# Side-chain replacements in a minibinder against Noviherbaspirillum hemerythrin

An aspartate stood out at this site on Noviherbaspirillum hemerythrin, a charged residue at the edge of a largely hydrophobic helical surface. The structures and binding outcomes described here were all computed, not measured.

Target sequence: MSTLVWSPQMELGIPGMDSAHQAFFAELAHIAAAPDDQFGALFFLLIAKLERDFEEEEELMERIDFPALNSHREQHARVLSGLHHVVPHVMNGNIGIGRHAIELLQEWFLFHLTTMDLALAVALDMNPGRGDLAASPTISPKPEPPQNRAAG

Starting minibinder, 93 residues: MNMEDLDKLLIGLILGKINLKELKSIFKKIKKEFKDESEFKDELLFKFDEVEDVLDNKPELNEKDMITIFGVLKIIYKILRAEREEEEKKKKR

Predicted structure:
Amino acid sequence: MSTLVWSPQMELGIPGMDSAHQAFFAELAHIAAAPDDQFGALFFLLIAKLERDFEEEEELMERIDFPALNSHREQHARVLSGLHHVVPHVMNGNIGIGRHAIELLQEWFLFHLTTMDLALAVALDMNPGRGDLAASPTISPKPEPPQNRAAG
Amino acid sequence: MNMEDLDKLLIGLILGKINLKELKSIFKKIKKEFKDESEFKDELLFKFDEVEDVLDNKPELNEKDMITIFGVLKIIYKILRAEREEEEKKKKR
């Protein structure tokens, strides 16, 4: 599976999340199709965008006291760490390793959206704060995730 | 099943706090409750068959299995959200 395509069936019903997801798929498709001489710049911009999107999502989880916040942060950190390890290779001309990282990122994003982000969307749907236009936040969550993800 | 039940189930699955026996029981109850939903009936029945095959034949769940299971729960979420939106329209007007 070398390319994911956004479809309306991927919508979770939270406009801010849906917009961010759609934009991220568009960027993945853009970088996947980019010629080698443009790939490095787009790869760096993709990482910067992902860092911002993860920070916004994590802030949202904090506002609603999301029980799986630490599990989300752990997934985000692993993805970013992997991408940062690839950056020097791409900057030194190894575009192939960067393209493989994009393929893995697409697969990770599908899993993340299907599982973690669905759970977040349901939690947001239940909270009066509604996520991104929040009334006063009153909770500082600190859940400790158990390590029971499926092997693989 | 209501939205609170779905929330707890999703969180429990993500945190690994639901064993396969519990999950089989939960999905049998969900299937019985939602089997007659006309708007999604064929899609749900096909997806329940996929989930039951996974739960009956695997000792542990991998990432593909979780995507399959969450696929059904997403449809349930859409049904529950649609029902709530209909109720909110009645109260609003």

Binder helix 1 lay against target Phe66 to Ala68 and Met116 to Met126, while helix 4 ran from target Phe111 to Asp125 and reached the loop around target Leu12. Each design was built on the best so far, called the reference. Replacements always refer to the binder.

## Asp7Glu/Leu10Phe/Ile67Met

Asp7Glu/Leu10Phe/Ile67Met scored above the starting design and became the reference. Glu7 touched target Ala123 instead of Met126, Phe10 kept leucine's partners, and Met67 added target Leu110 to Phe111 and Thr114. Methionine's reach may have helped, but no replacement was tested alone.

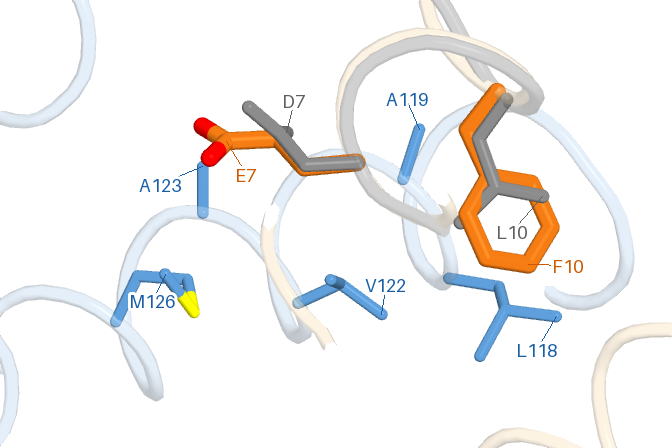
Leu10Phe and Asp7Glu near target Leu118, Val122 and Ala123, with old side chains gray, new ones orange and target residues blue. These views use one predicted model apiece and draw its polar contacts as dashes; the discussion ignores those that don't recur across predictions.

## Phe10Ala/Leu15Val/Arg81Ile

The calculation strongly disfavored Phe10Ala/Leu15Val/Arg81Ile and could not place the binder reliably. Phe10 had covered target Leu118, Ala119 and Val122, and Leu15 had met target Ala68, so shrinking both plausibly removed important hydrophobic packing.

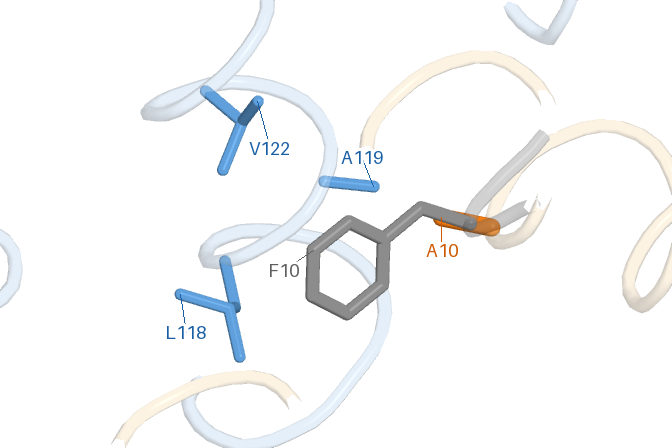
Phe10Ala, overlaid on the earlier pose, by target Leu118, Ala119 and Val122.

## Met67Arg/Lys74Arg

Met67Arg/Lys74Arg was predicted to bind much more weakly. Arg74 kept lysine's hydrogen bonds to the backbone of target Gln9 and Glu11 and added one to Pro8. Arg67, however, lost target Thr114 and put a charge beside Leu110 and Phe111, which may have outweighed that gain.

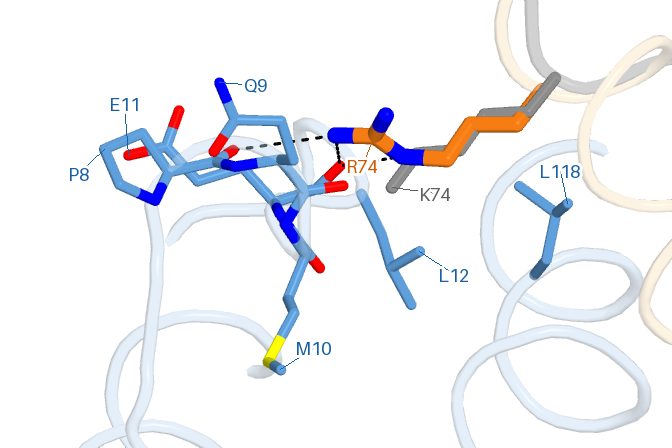
Lys74Arg with target Pro8 to Leu12 and Leu118.

## Met3Arg/Met67Leu/Lys74Met

Met3Arg/Met67Leu/Lys74Met scored far below the reference. Arg3 gained a salt bridge to target Asp125, but Leu67 no longer reached target Leu110. Met74 still packed on target Leu118 while giving up both backbone hydrogen bonds, which need a donor that methionine's side chain lacks.

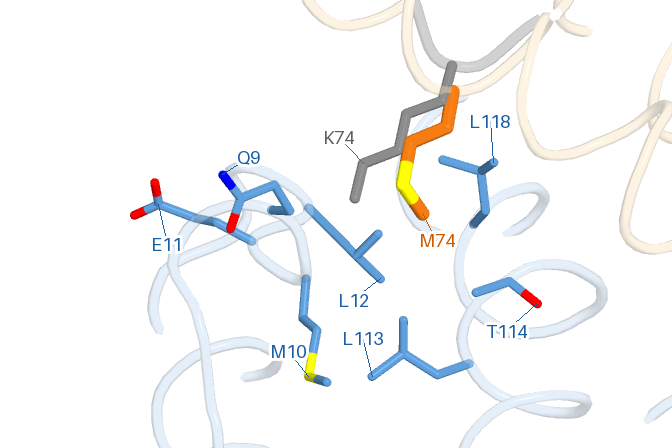
Lys74Met near target Gln9, Glu11 and Leu118.

## Ile14Leu/Arg84Leu

Ile14Leu/Arg84Leu was computed to be highly unfavorable. Leu14 added target Ala68 and Thr115 to the existing Met116 contact, whereas Leu84 made no lasting contact. Losing the salt bridge from Arg84 to target Asp125 was a likely cost.

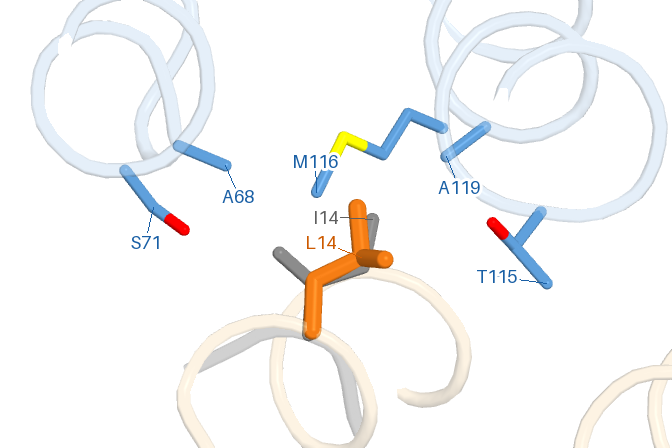
Ile14Leu among target Ala68, Thr115 and Met116.

## Phe70Met/Tyr77Leu/Arg84Phe

Phe70Met/Tyr77Leu/Arg84Phe fell far below the reference, with no dependable binding geometry. It removed rings that had rested on target Thr114/Thr115 and Val122/Asp125, along with Arg84's salt bridge. Any of these losses could have mattered.

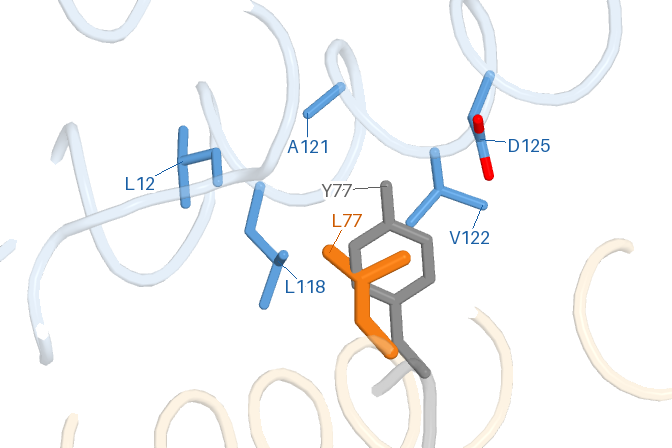
Tyr77Leu, superimposed on the earlier pose, near target Val122 and Asp125.

## Glu7Leu/Ile14Trp/Glu63Leu

Much weaker binding was predicted for Glu7Leu/Ile14Trp/Glu63Leu. Leu7 spread onto target Val122 and Met126, Leu63 stayed on target Phe111, and Trp14 reached well beyond target Met116, hydrogen-bonding to Ser71. These richer contacts did not explain the result, though the indole may have been too bulky.

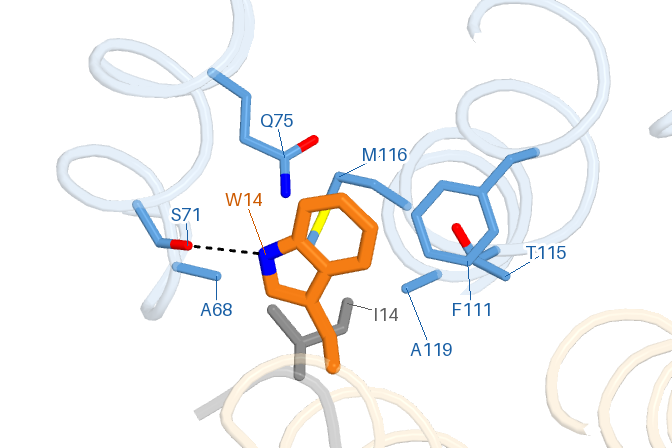
Ile14Trp with target Ser71, Gln75, Phe111 and Met116.

## Phe10Leu/Tyr77Phe

Phe10Leu/Tyr77Phe was predicted to bind more tightly and became the reference, retaining Glu7 and Met67. The restored Leu10 touched the same residues as phenylalanine. Phe77 added target Leu118 and Ala121 to Val122 and Asp125, and Arg81 gained a hydrogen bond to the backbone of target Gly13. Without its hydroxyl, the ring perhaps settled better into this nonpolar patch, although Leu10 may also have contributed.

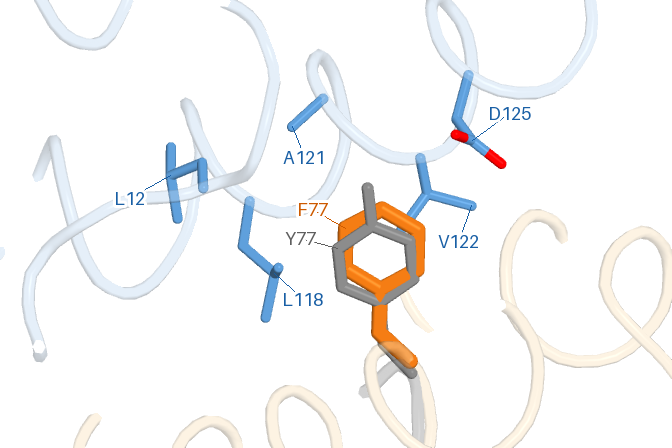
Tyr77Phe against target Leu118, Ala121, Val122 and Asp125.

## Met3Arg/Glu63Asp

The calculation disfavored Met3Arg/Glu63Asp. Asp63 still touched target Phe111. Arg3 formed a salt bridge with target Asp125, but both it and Glu7 lost contact with target Val122, suggesting a poor trade of packing for an exposed ion pair.

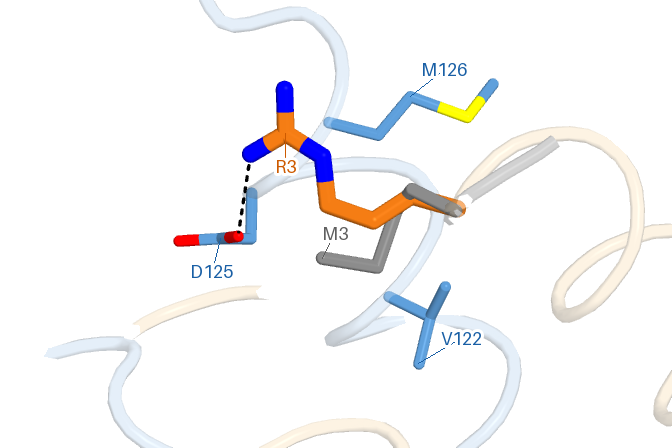
Met3Arg beside target Val122, Asp125 and Met126.

## Met3Arg/Glu7Leu/Lys74Asn

Met3Arg/Glu7Leu/Lys74Asn scored about level with the reference, which stayed. Arg3 engaged both the side chain and backbone of target Asp125, and Leu7 added target Ala119. The shorter Asn74 lost the hydrogen bond to target Gln9 but kept that to Glu11. Gains and losses may have cancelled.

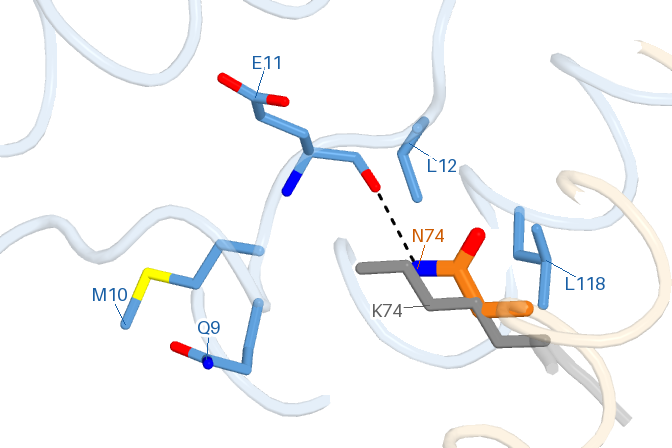
Lys74Asn near target Gln9, Glu11 and Leu118.

## Glu4Arg/Glu63Asp

Predicted binding was essentially unchanged by Glu4Arg/Glu63Asp, and neither was kept. Arg4 only grazed target Met126, where glutamate had packed, and Asp63 remained on target Phe111. This tolerance pointed toward Arg3 as the liability in Met3Arg/Glu63Asp.

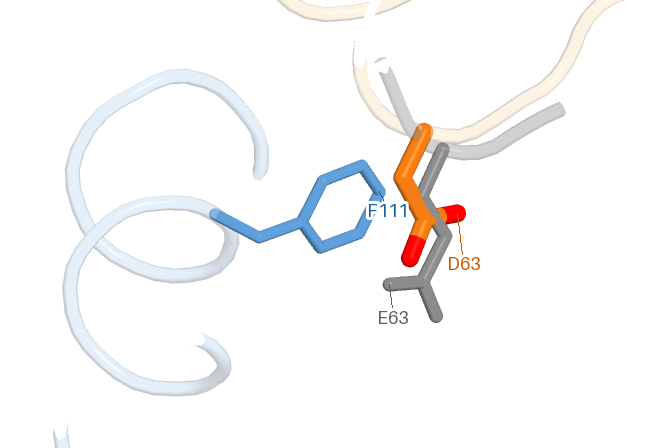
Glu63Asp next to target Phe111.

## Glu4Ser/Leu6Ala/Leu73Asp

Glu4Ser/Leu6Ala/Leu73Asp was strongly disfavored, and its placement was uncertain. Leu6 and Leu73 had only brushed target Val122 and Leu118, so lost contacts explained little. Aspartate in a hydrophobic position may have disturbed the binder's own packing.

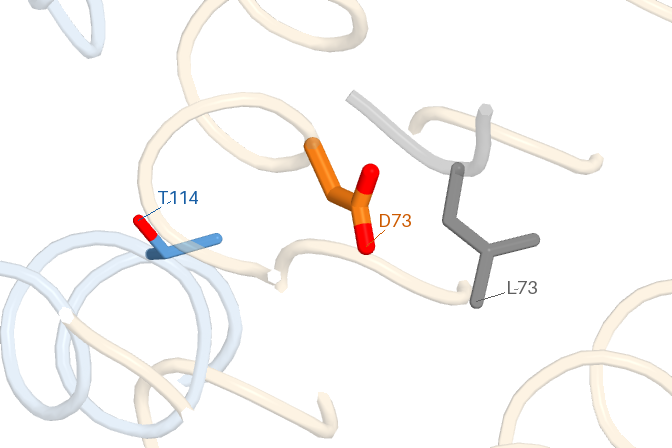
Leu73Asp, mapped onto the earlier pose, near target Thr114.

## Glu63Val/Arg81Tyr/Arg84Tyr

Glu63Val/Arg81Tyr/Arg84Tyr scored far lower and yielded no trustworthy complex. Both arginines had formed salt bridges with target Asp125, and Arg81 had also bonded to target Gly13. Neutral tyrosines could not replace that charge pairing, a plausible cause, though Val63 was not tested separately.

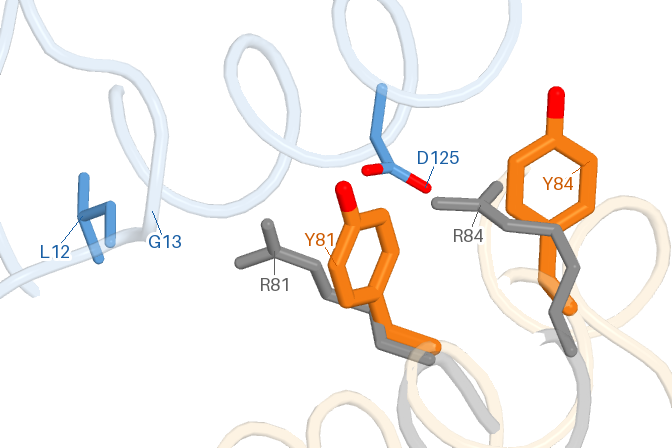
Arg81Tyr and Arg84Tyr, overlaid on the earlier pose, by target Gly13 and Asp125.

## Glu7Leu/Met66Leu

The calculation was about neutral on Glu7Leu/Met66Leu, so the reference stood. Leu7 touched target Val122, Ala123 and Met126 just as glutamate had, suggesting that carbon packing mattered more there than charge. Leu66 firmed up a marginal contact with target Phe111, while Leu15 lost target Ala68.

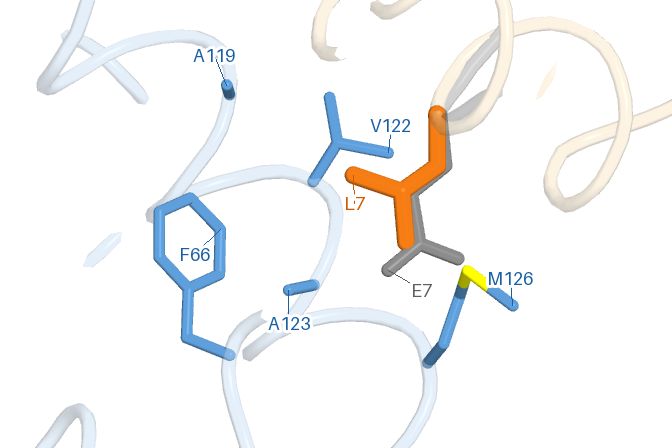
Glu7Leu against target Val122, Ala123 and Met126.

## Glu7Pro/Leu10Met/Arg81Ile

Glu7Pro/Leu10Met/Arg81Ile was computed to be very unfavorable, without a credible pose. Proline, lacking a backbone NH, may have distorted helix 1 just before position 10, and isoleucine could not reproduce Arg81's polar bonds to target Gly13 and Asp125.

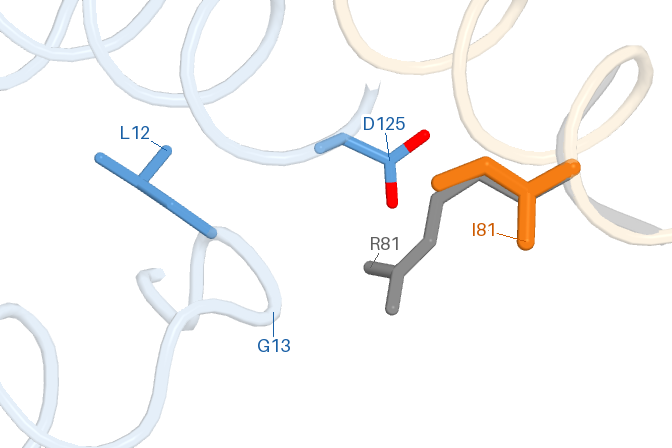
Arg81Ile, placed on the earlier pose, near target Gly13 and Asp125.

## Met3Arg/Glu4Arg

For Met3Arg/Glu4Arg, predicted binding was far weaker. Neither arginine held a stable contact, so their predecessors' packing on target Val122 and Met126 disappeared. Each had been tolerated in another combination; together, the adjacent positive charges may have unsettled the start of helix 1.

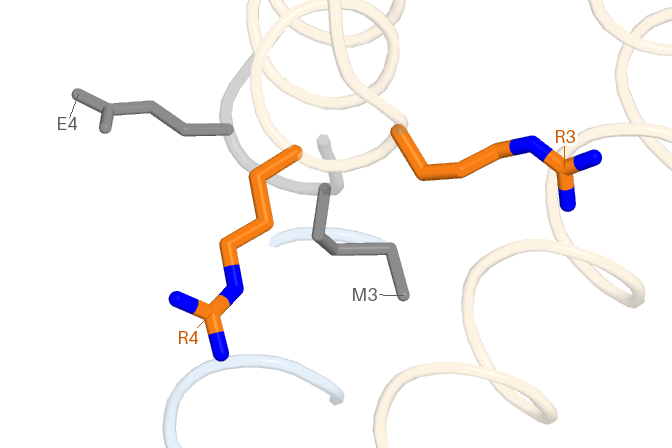
Met3Arg and Glu4Arg, with the old binder laid onto the new pose and no target residue close enough to draw.

## Leu6Lys/Glu7Ile/Phe77Tyr

Leu6Lys/Glu7Ile/Phe77Tyr scored far below the reference. The binder shifted, Met3 and Glu4 left the target, Lys6 found no steady partner, and Ile7 retained only target Met126. Tyr77 hydrogen-bonded to target Asp125 but lost Leu118 and Ala121, consistent with a preference for phenylalanine without proving it.

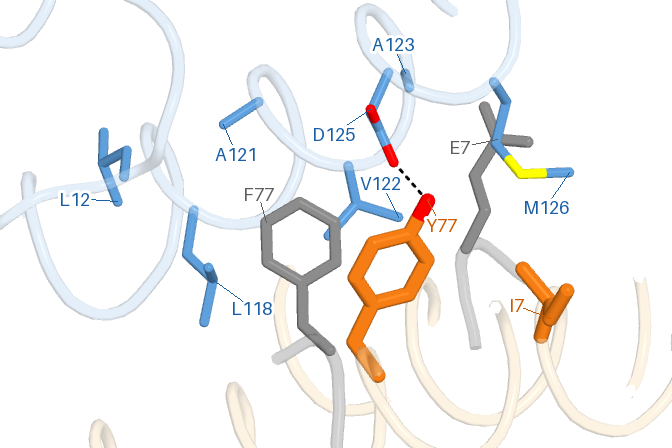
Phe77Tyr and Glu7Ile near target Leu118, Ala121, Asp125 and Met126.

## Leu10Asp/Arg81Trp

Leu10Asp/Arg81Trp was heavily disfavored, and the modelled complex was unreliable. Aspartate would have faced target Leu118, Ala119 and Val122 with nothing to compensate its charge, while tryptophan removed a salt bridge to target Asp125.

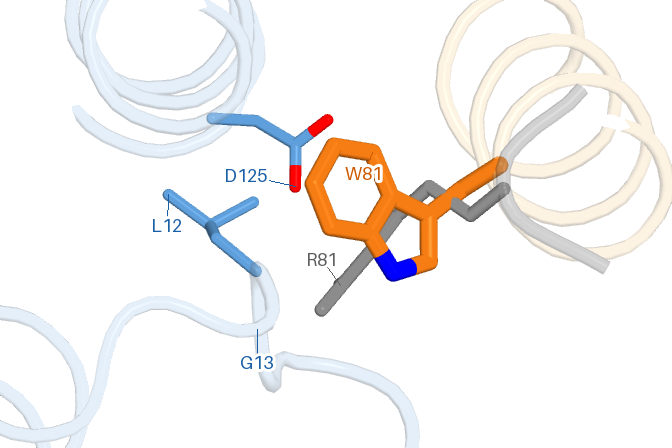
Arg81Trp, superimposed on the earlier pose, by target Leu12, Gly13 and Asp125.

## The final design and what the target wants

The best design came from Phe10Leu/Tyr77Phe and differed from the start by Asp7Glu/Ile67Met/Tyr77Phe. It scored far above the start, with a confidently predicted interface.

Final sequence: MNMEDLEKLLIGLILGKINLKELKSIFKKIKKEFKDESEFKDELLFKFDEVEDVLDNKPELNEKDMMTIFGVLKIIFKILRAEREEEEKKKKR

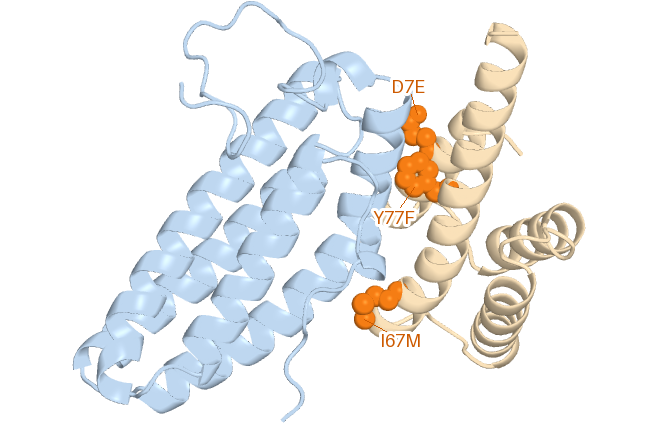
The final complex, with the target pale blue, the binder pale orange and side chains differing from the start as orange spheres.

The predictions favored a hydrophobic center: binder Leu10 and Phe77 over target Leu118 and Val122, Phe70 over target Thr114 and Thr115, Met67 reaching target Leu110 and Phe111, and Ile14 on target Met116. Ile11, never varied, covered target Phe66 and Pro67.

At the rim, they favored a hydrogen-bond donor such as Lys74 facing the backbone around target Glu11, and Arg81 and Arg84 beside target Asp125. Every design that replaced either arginine scored far lower, although always with other replacements present. Binder position 7 accepted glutamate or leucine, and position 63 either acid.

The calculations argued against charges at binder positions 10, 67 and 73, proline in helix 1, tryptophan at 14, and paired arginines at 3 and 4. These are inferences from combined replacements, and extra contacts alone were no guarantee of tighter predicted binding.